Engineer: This site on a DUF806 family protein mixes greasy helix side chains with polar amides and acidic loops. How does an antibody Fv cover the first without leaving the others short of partners?

The target: MIELPVISVRKLIVAANFDWVDQGNIVTSVLPADIDESVTSILLRDASSEGLAMHGDNMPHALAARVEVQIFFKKDLDVNPLGCKLLAMNMLSQNGWLVDTDRPLSADPDTGQFTATFYVKKKIIY

The starting Fv: VH: EVQLVESGGGLVQPGGSLRLSCAASGFTFSWSSIHWVRQAPGKGLEWVAEFNLIIGKTYYADSVKGRFTISADTSKNTAYLQMNSLRAEDTAVYYCARTYYNLGGPPHSSGLDYWGQGTLVTVSS VL: DIQMTQSPSSLSASVGDRVTITCRASQSISNWLAWYQQKPGKAPKLLIYSASSLQSGVPSRFSGSRSGTDFTLTISSLQPEDFATYYCQQYVKTPFTFGQGTKVEIK

Folding the sequences together gives this model.
Amino acid sequence: MIELPVISVRKLIVAANFDWVDQGNIVTSVLPADIDESVTSILLRDASSEGLAMHGDNMPHALAARVEVQIFFKKDLDVNPLGCKLLAMNMLSQNGWLVDTDRPLSADPDTGQFTATFYVKKKIIY
Amino acid sequence: EVQLVESGGGLVQPGGSLRLSCAASGFTFSWSSIHWVRQAPGKGLEWVAEFNLIIGKTYYADSVKGRFTISADTSKNTAYLQMNSLRAEDTAVYYCARTYYNLGGPPHSSGLDYWGQGTLVTVSS
Amino acid sequence: DIQMTQSPSSLSASVGDRVTITCRASQSISNWLAWYQQKPGKAPKLLIYSASSLQSGVPSRFSGSRSGTDFTLTISSLQPEDFATYYCQQYVKTPFTFGQGTKVEIK
Repeated sequence: MIELPVISVRKLIVAANFDWVDQGNIVTSVLPADIDESVTSILLRDASSEGLAMHGDNMPHALAARVEVQIFFKKDLDVNPLGCKLLAMNMLSQNGWLVDTDRPLSADPDTGQFTATFYVKKKIIY
Repeated sequence: EVQLVESGGGLVQPGGSLRLSCAASGFTFSWSSIHWVRQAPGKGLEWVAEFNLIIGKTYYADSVKGRFTISADTSKNTAYLQMNSLRAEDTAVYYCARTYYNLGGPPHSSGLDYWGQGTLVTVSS
Repeated sequence: DIQMTQSPSSLSASVGDRVTITCRASQSISNWLAWYQQKPGKAPKLLIYSASSLQSGVPSRFSGSRSGTDFTLTISSLQPEDFATYYCQQYVKTPFTFGQGTKVEIK
């Protein structure tokens, strides 16, 4: 059974045991509009250019998996957000998930909440 | 060319204080964690403390919590271990060691990939 | 705290022997285990990280493996320079505990 790319990435992040994010706040679905600013959250979304079995003439022997990783840092910040982003990227790279695109940290103009966004990719053979 | 050099060890009475230094070179200091690991004479290794410089957090073994403080001066590429309320059981060789993180190249090793030579701390009356 | 139980505490071996050292974690640590070599009067040296990854510059006769919470360091053909004390360490959760060590002595 082929594991979804977002689940594979979530498992790696959970196994890394980062003390700046609770495992219950590492999610693979769209966060509700009322994001809890009091906790750091990680949202993982499928960002593959083609989904599993999208085209009838392609045999799915390999998936060009791509996952968007977004870190929403808690408002009462007690860690270096760039450092946390780097640790996550380094861990995923060590586990075969190559950083594809890296974006600068951004801050919500209303709340000041920092967000880190990057993309990782892996060719999954099945 | 990665080097870690400890200094500041010596003889101190129980209840006394001592500050150890770990001078680092050959790598980007701020993209590392610096650890202190100690070894009592004839005994095994005991992890003491970590300063994760990437995220700005410190961690301590329960045996030293409240008495030891790890810190760093990034302008000098140097980590410190301030040891207060020293006890006989703190007698050991103290090593500093690093974990290094790097995004732009092949995966770096994890764990404690480089160690200093150690500095001896003796606590006795 | 995560306890690391290392066995044996010592062993005697001859040059050319295959040597295995085991380390058991008291709870799951995933692959976050390292192996170190320490010679008398010297600092420890990293051999294996992430349970099975060989550190740069370490001879290929050293290897690491994992089965659940059991970890094994293997030296496939012991050399004179391999007589030392070996430590495992978990680094999933502080305090990053070491095993008690295994002394490998010449027979």

Analyst: Here CDR-H2 meets the helix at target Gly83 to Leu87 and the loops at Asp19 and Asn80. CDR-H3 follows that helix to Gln94, and CDR-L1 reaches Ala15. Heavy and light residues carry H: and L:, numbered sequentially along each chain; unprefixed residues are the target's. All structures and binding effects here are computed, not measured. The starting Fv is our template until a mutant outranks it.

Engineer: Would H:Ile54Asp with H:Leu103Met be a gain or a loss for binding?

Analyst: A predicted loss. In the template, H:Ile54 rests on Gly83 and Leu87, and H:Leu103 on Leu86. The mutant cannot be placed reliably. A carboxylate plausibly suits that nonpolar patch poorly, but either substitution could be responsible.

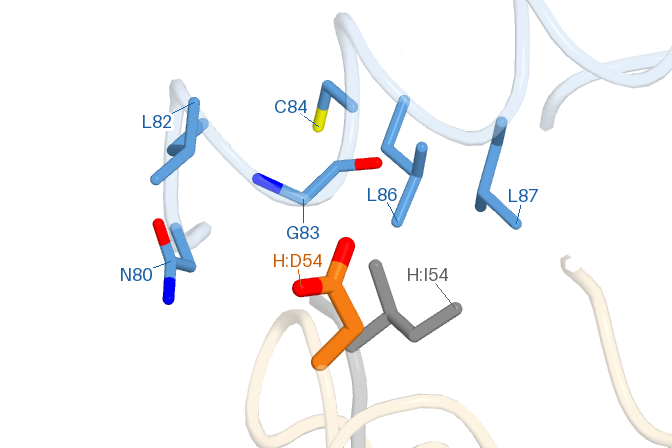
H:Ile54Asp overlaid on the template pose near Gly83 and Leu87, with the old side chain gray, the new orange and target residues blue. Only one of the repeated predictions is pictured each time, with dashes for its possible hydrogen bonds; a bond that most other predictions lack is treated as absent in the text.

Engineer: Evaluate the effect of H:Tyr101Phe with H:Pro107Leu on affinity.

Analyst: Predicted affinity decreases. H:Tyr101 lies against Leu87 and Asn90, and H:Pro107 against Gln94; their replacements have no dependable position. Losing proline may loosen CDR-H3, though the pair obscures the cause.

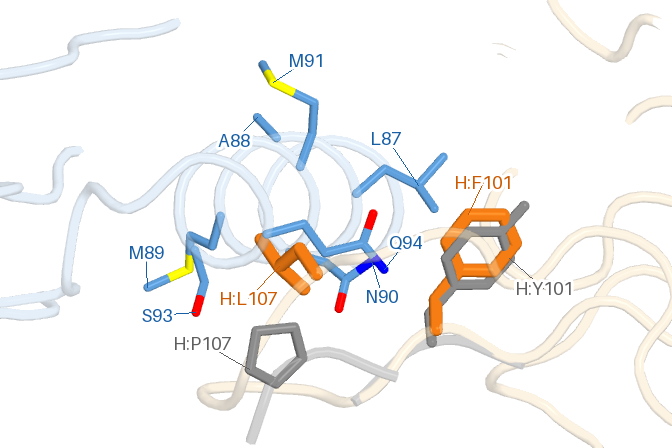
H:Tyr101Phe and H:Pro107Leu overlaid on the template pose, with Leu87, Asn90 and Gln94.

Engineer: Rate H:Ile55Met as a modification.

Analyst: Harmful, the prediction says. H:Ile55 makes a backbone-to-backbone hydrogen bond with Asn80 and covers Gly83, Cys84 and Leu87. Methionine leaves the binding mode uncertain. It is also nonpolar, so isoleucine's compact, branched shape probably matters.

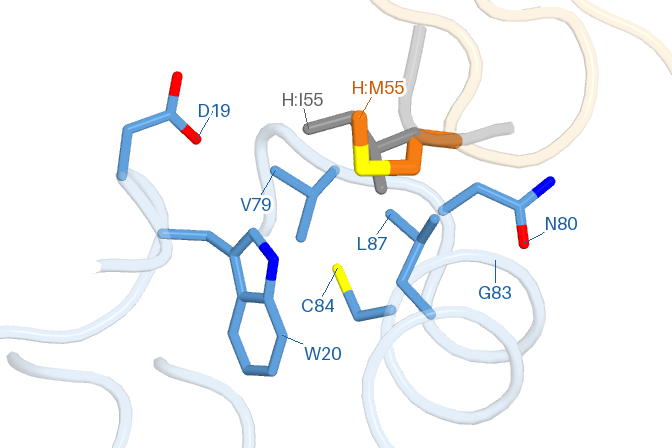
H:Ile55Met with Asn80, Gly83, Cys84 and Leu87.

Engineer: Would swapping the template for H:Ile54Ser with H:Leu103Met improve our hit?

Analyst: No, a predicted setback, with no trustworthy placement. Serine offers Gly83 and Leu87 little nonpolar surface. However, both mutants at H:54 share the methionine, so neither position can be blamed alone.

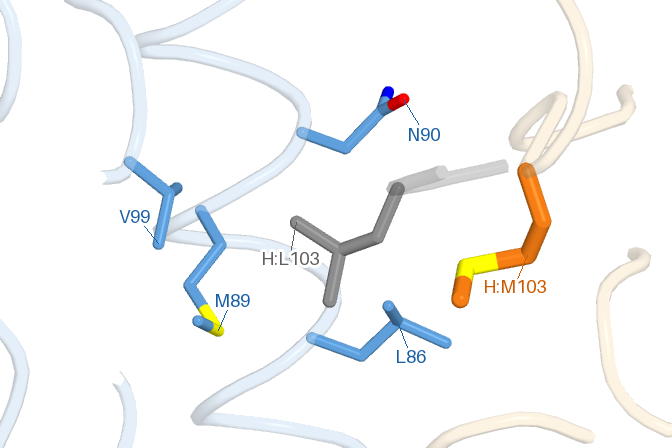
H:Leu103Met overlaid on the template pose, with Leu86, Met89 and Asn90.

Engineer: Say whether H:Ile55Gly raises binding.

Analyst: It doesn't; it lowers predicted binding, and the docking is unresolved. Glycine could still bond to Asn80 through its backbone, but it likely gives up both the helix packing and some loop rigidity.

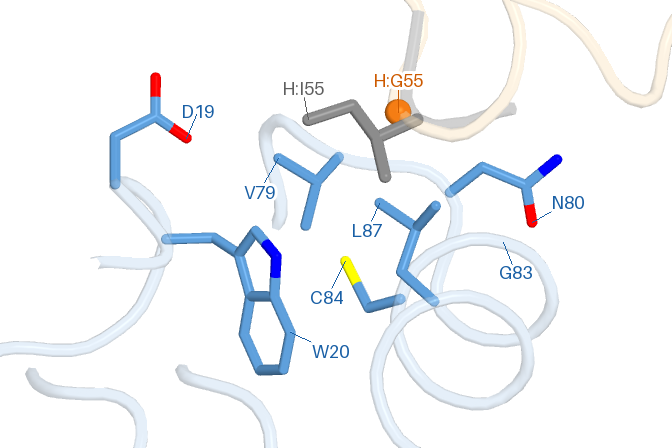
H:Ile55Gly overlaid on the template pose, with Asn80, Gly83, Cys84 and Leu87.

Engineer: How would you describe the impact of H:Lys57Asn?

Analyst: Negative, as modelled. H:Lys57 forms a salt bridge with Asp19 and leans on Val79. No clear arrangement emerges with asparagine, which is neutral and shorter, so it presumably replaces neither interaction.

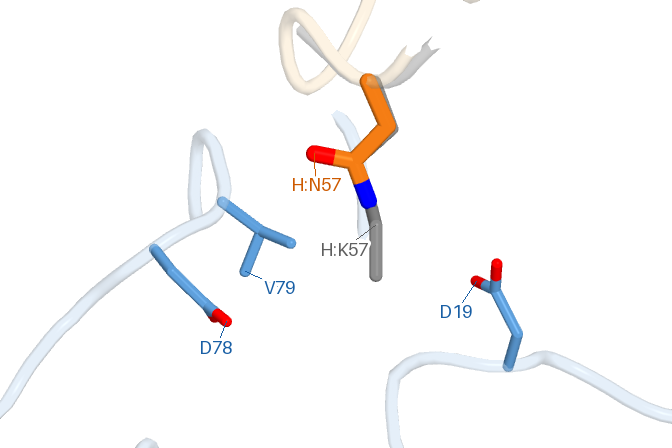
H:Lys57Asn overlaid on the template pose, with Asp19 and Val79.

Engineer: Is H:Tyr101Leu with H:His108Gly a gain or a loss?

Analyst: A predicted gain, making this the template. H:Leu101 keeps tyrosine's contacts with Leu87 and Asn90 and adds Leu86, while H:Leu103 picks up Asn90. H:Gly108 only grazes Gln94, where histidine made a backbone hydrogen bond. Better aliphatic packing may outweigh that, but neither substitution is isolated.

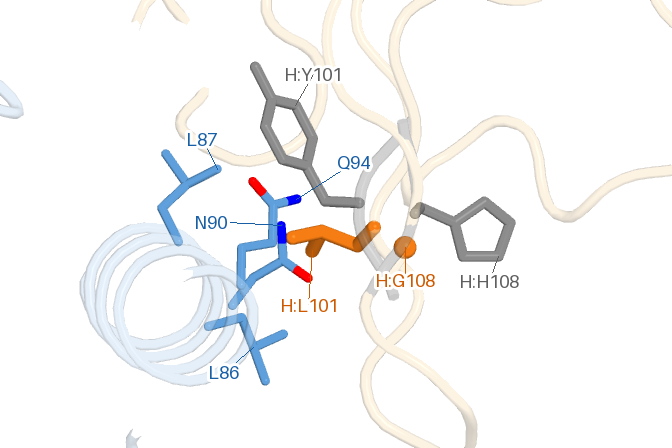
H:Tyr101Leu and H:His108Gly with Leu86, Leu87, Asn90 and Gln94.

Engineer: What do H:Gly108Asp and L:Ser30Arg together do to affinity?

Analyst: Predicted affinity falls sharply. The originals merely brush Gln94 and Ala15, respectively, and the mutant has no credible fit. Larger, charged groups may be awkward at these edges; such light contacts leave the reason open.

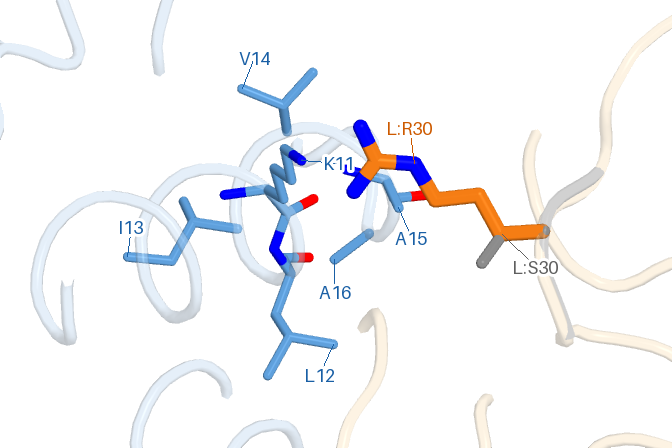
L:Ser30Arg overlaid on the template pose, with Ala15 and Ala16.

Engineer: How do you rate H:Tyr59Gly with H:Ser110Pro?

Analyst: Harmful, by the prediction, and the geometry is in doubt. H:Tyr59 hydrogen-bonds to Asp19 and packs against it, which a glycine is unlikely to match. H:Ser110 just skims Gln94, but proline could distort its loop. Either might explain the drop.

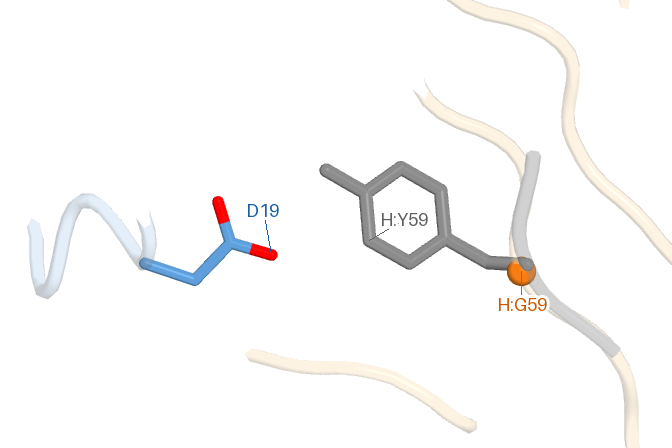
H:Tyr59Gly overlaid on the template pose, with Asp19.

Engineer: Would switching to H:Ser110Ile improve our hit?

Analyst: No, a large predicted setback, without a settled binding mode. Serine's faint contact with Gln94 doesn't explain that much. With the proline mutant, it suggests this position favors a small polar residue.

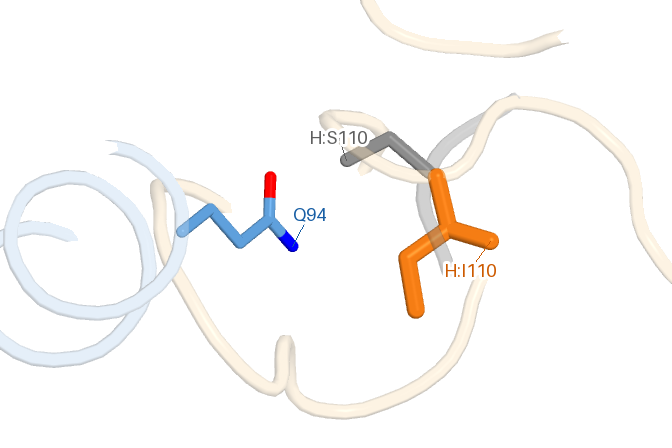
H:Ser110Ile overlaid on the template pose, with Gln94.

Engineer: Does H:Lys57Leu with H:Leu103Pro raise binding?

Analyst: It doesn't; computed binding drops steeply, and no orientation is convincing. Leucine cannot form the Asp19 salt bridge, while proline replaces a side chain touching Leu86, Met89 and Asn90. Both could contribute.

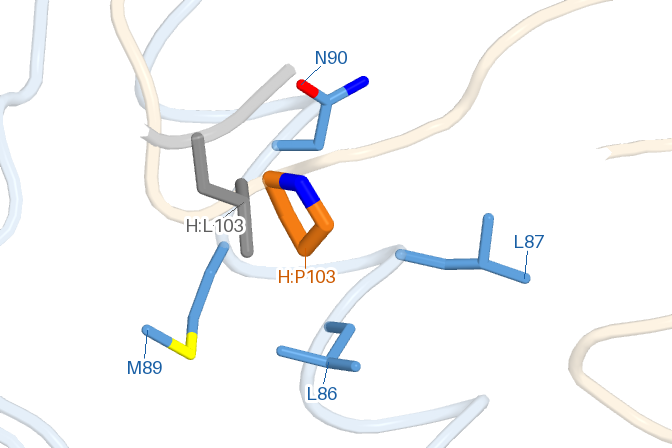
H:Leu103Pro overlaid on the template pose, with Leu86, Met89 and Asn90.

Engineer: Describe the impact of L:Trp32Phe.

Analyst: Positive in the model, so this becomes the template. Tryptophan hydrogen-bonds to the Ala15 backbone and touches Met91. Phenylalanine forfeits the bond but nestles against Ala15, Ala16 and Met91, and L:Val92 gains a backbone hydrogen bond to Asn17. The smaller ring may let the light chain seat better.

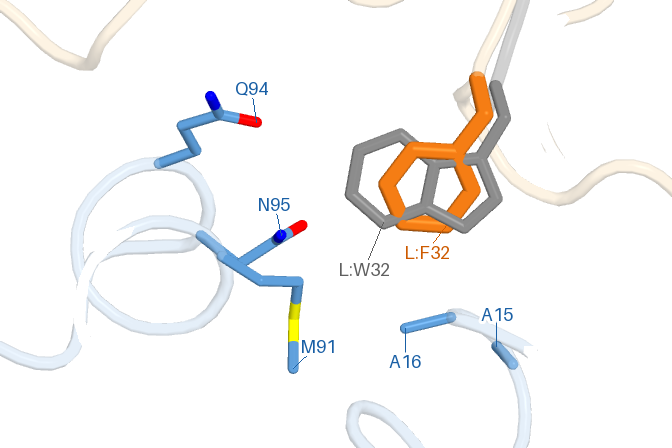
L:Trp32Phe with Ala15, Ala16 and Met91.

Engineer: Gain or loss for H:Lys57Tyr with L:Phe32Glu?

Analyst: A heavy predicted loss, with the complex poorly defined. Tyrosine removes the charge facing Asp19, and glutamate brings a charge to the nonpolar Ala15, Ala16 and Met91. Both look unfavorable, though their shares are unknown.

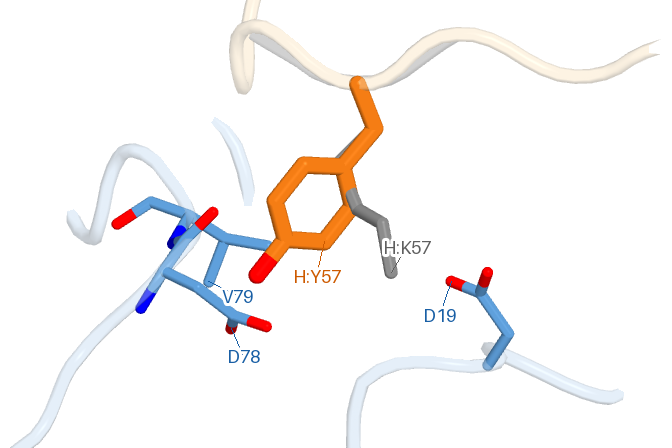
H:Lys57Tyr overlaid on the template pose, with Asp19 and Val79.

Engineer: Evaluate L:Ser30Trp for affinity.

Analyst: Predicted affinity decreases greatly, and the Fv cannot be positioned with confidence. Serine hardly reaches Ala15, so little contact is at stake. Crowding is a possible reason, consistent with the arginine mutant.

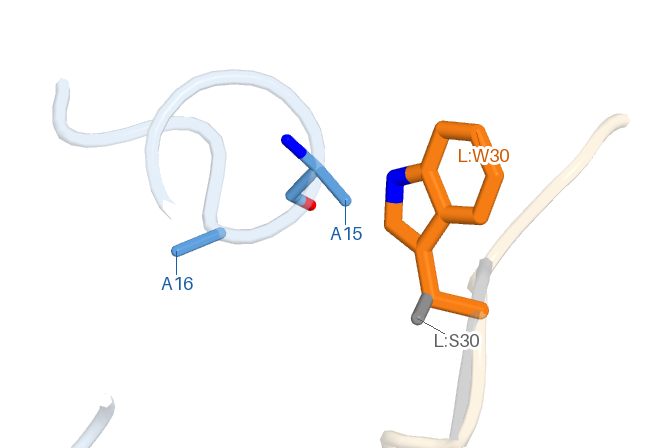
L:Ser30Trp overlaid on the template pose, with Ala15 and Ala16.

Engineer: Rate H:Gly108Leu with L:Phe32Tyr.

Analyst: Beneficial, as predicted, and both carry into the template. In the outgoing template, the H:Gly108 backbone and H:Ser110 hydrogen-bond to Gln94. Both bonds disappear, and leucine only brushes Asn90 and Gln94. Tyrosine keeps Ala16 but loses Ala15 and Met91. These contacts don't account for the gain.

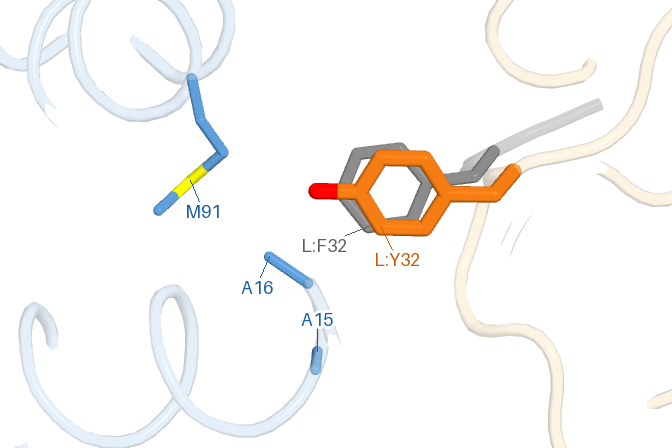
L:Phe32Tyr with Ala15, Ala16 and Met91.

Engineer: Would adopting H:Tyr59Glu with L:Lys93Arg improve our hit?

Analyst: No, a major predicted setback, with no reliable structure. Glutamate replaces a hydrogen-bond partner of Asp19 with a like charge. Repulsion seems likelier than trouble at L:Lys93, which scarcely meets Asn17, but the two are not separated.

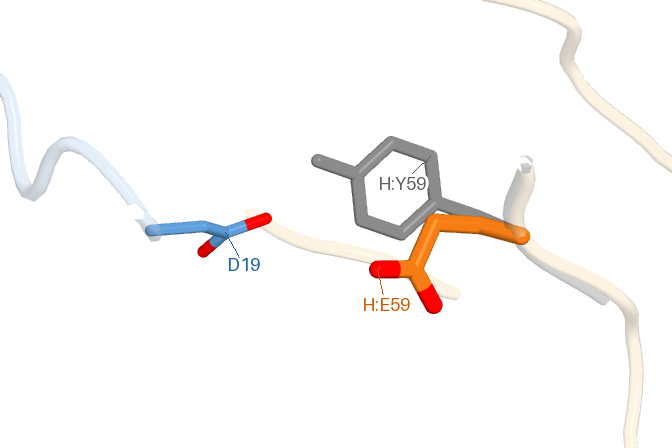
H:Tyr59Glu with Asp19.

Engineer: Say whether H:Ile55Thr raises binding.

Analyst: It doesn't; it lowers predicted binding substantially. Threonine keeps the Asn80 backbone bond and the Cys84 contact but loses Gly83. With methionine and glycine also faring worse, this spot seems to need branching and nonpolar bulk together.

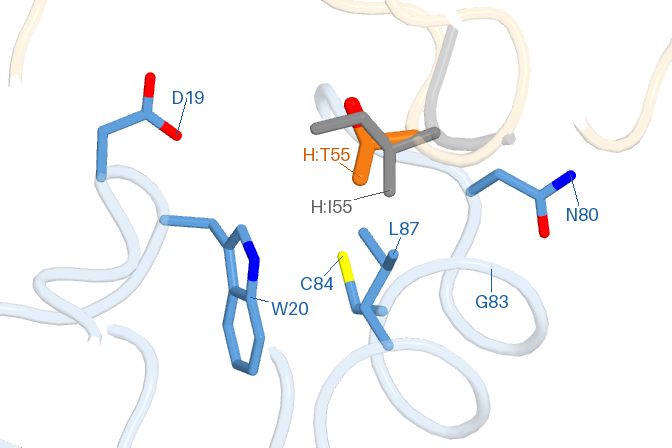
H:Ile55Thr with Asn80, Gly83 and Cys84.

Engineer: Which design comes out best, and what does this target want?

Analyst: The best carries H:Tyr101Leu, H:His108Leu and L:Trp32Tyr. It is predicted to bind far better than the start, though its modelled interface is only moderately certain.

Its sequence: VH: EVQLVESGGGLVQPGGSLRLSCAASGFTFSWSSIHWVRQAPGKGLEWVAEFNLIIGKTYYADSVKGRFTISADTSKNTAYLQMNSLRAEDTAVYYCARTYLNLGGPPLSSGLDYWGQGTLVTVSS VL: DIQMTQSPSSLSASVGDRVTITCRASQSISNYLAWYQQKPGKAPKLLIYSASSLQSGVPSRFSGSRSGTDFTLTISSLQPEDFATYYCQQYVKTPFTFGQGTKVEIK

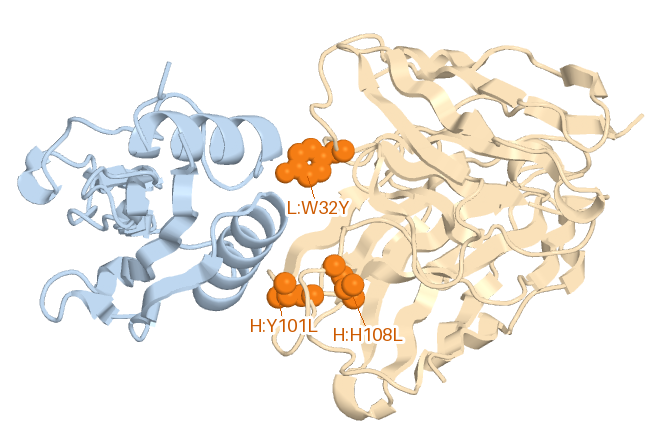
The whole final complex, target pale blue and binder pale orange, with side chains that differ from the start as orange spheres.

Analyst: The predictions favor aliphatic side chains along the helix: H:Ile54 and H:Ile55 around Gly83, and H:Leu101 and H:Leu103 on Leu86, with H:Pro107 at Ser93 and Gln94. Of these, only H:Ile55 is probed alone. Asp19 appears to want a cation at H:57 and a hydrogen-bonding ring at H:59. Backbone bonds join H:Ile55 to Asn80 and L:Val92 to Asn17, and an aromatic ring smaller than tryptophan suits L:32 beside Ala16.

The predictions argue against removing the H:Lys57 charge, making H:55 smaller, more flexible or polar, and adding bulk at L:30 or H:110. On the weaker evidence of paired substitutions, they also disfavor acids beside Asp19 or the nonpolar patches, and new prolines in CDR-H3.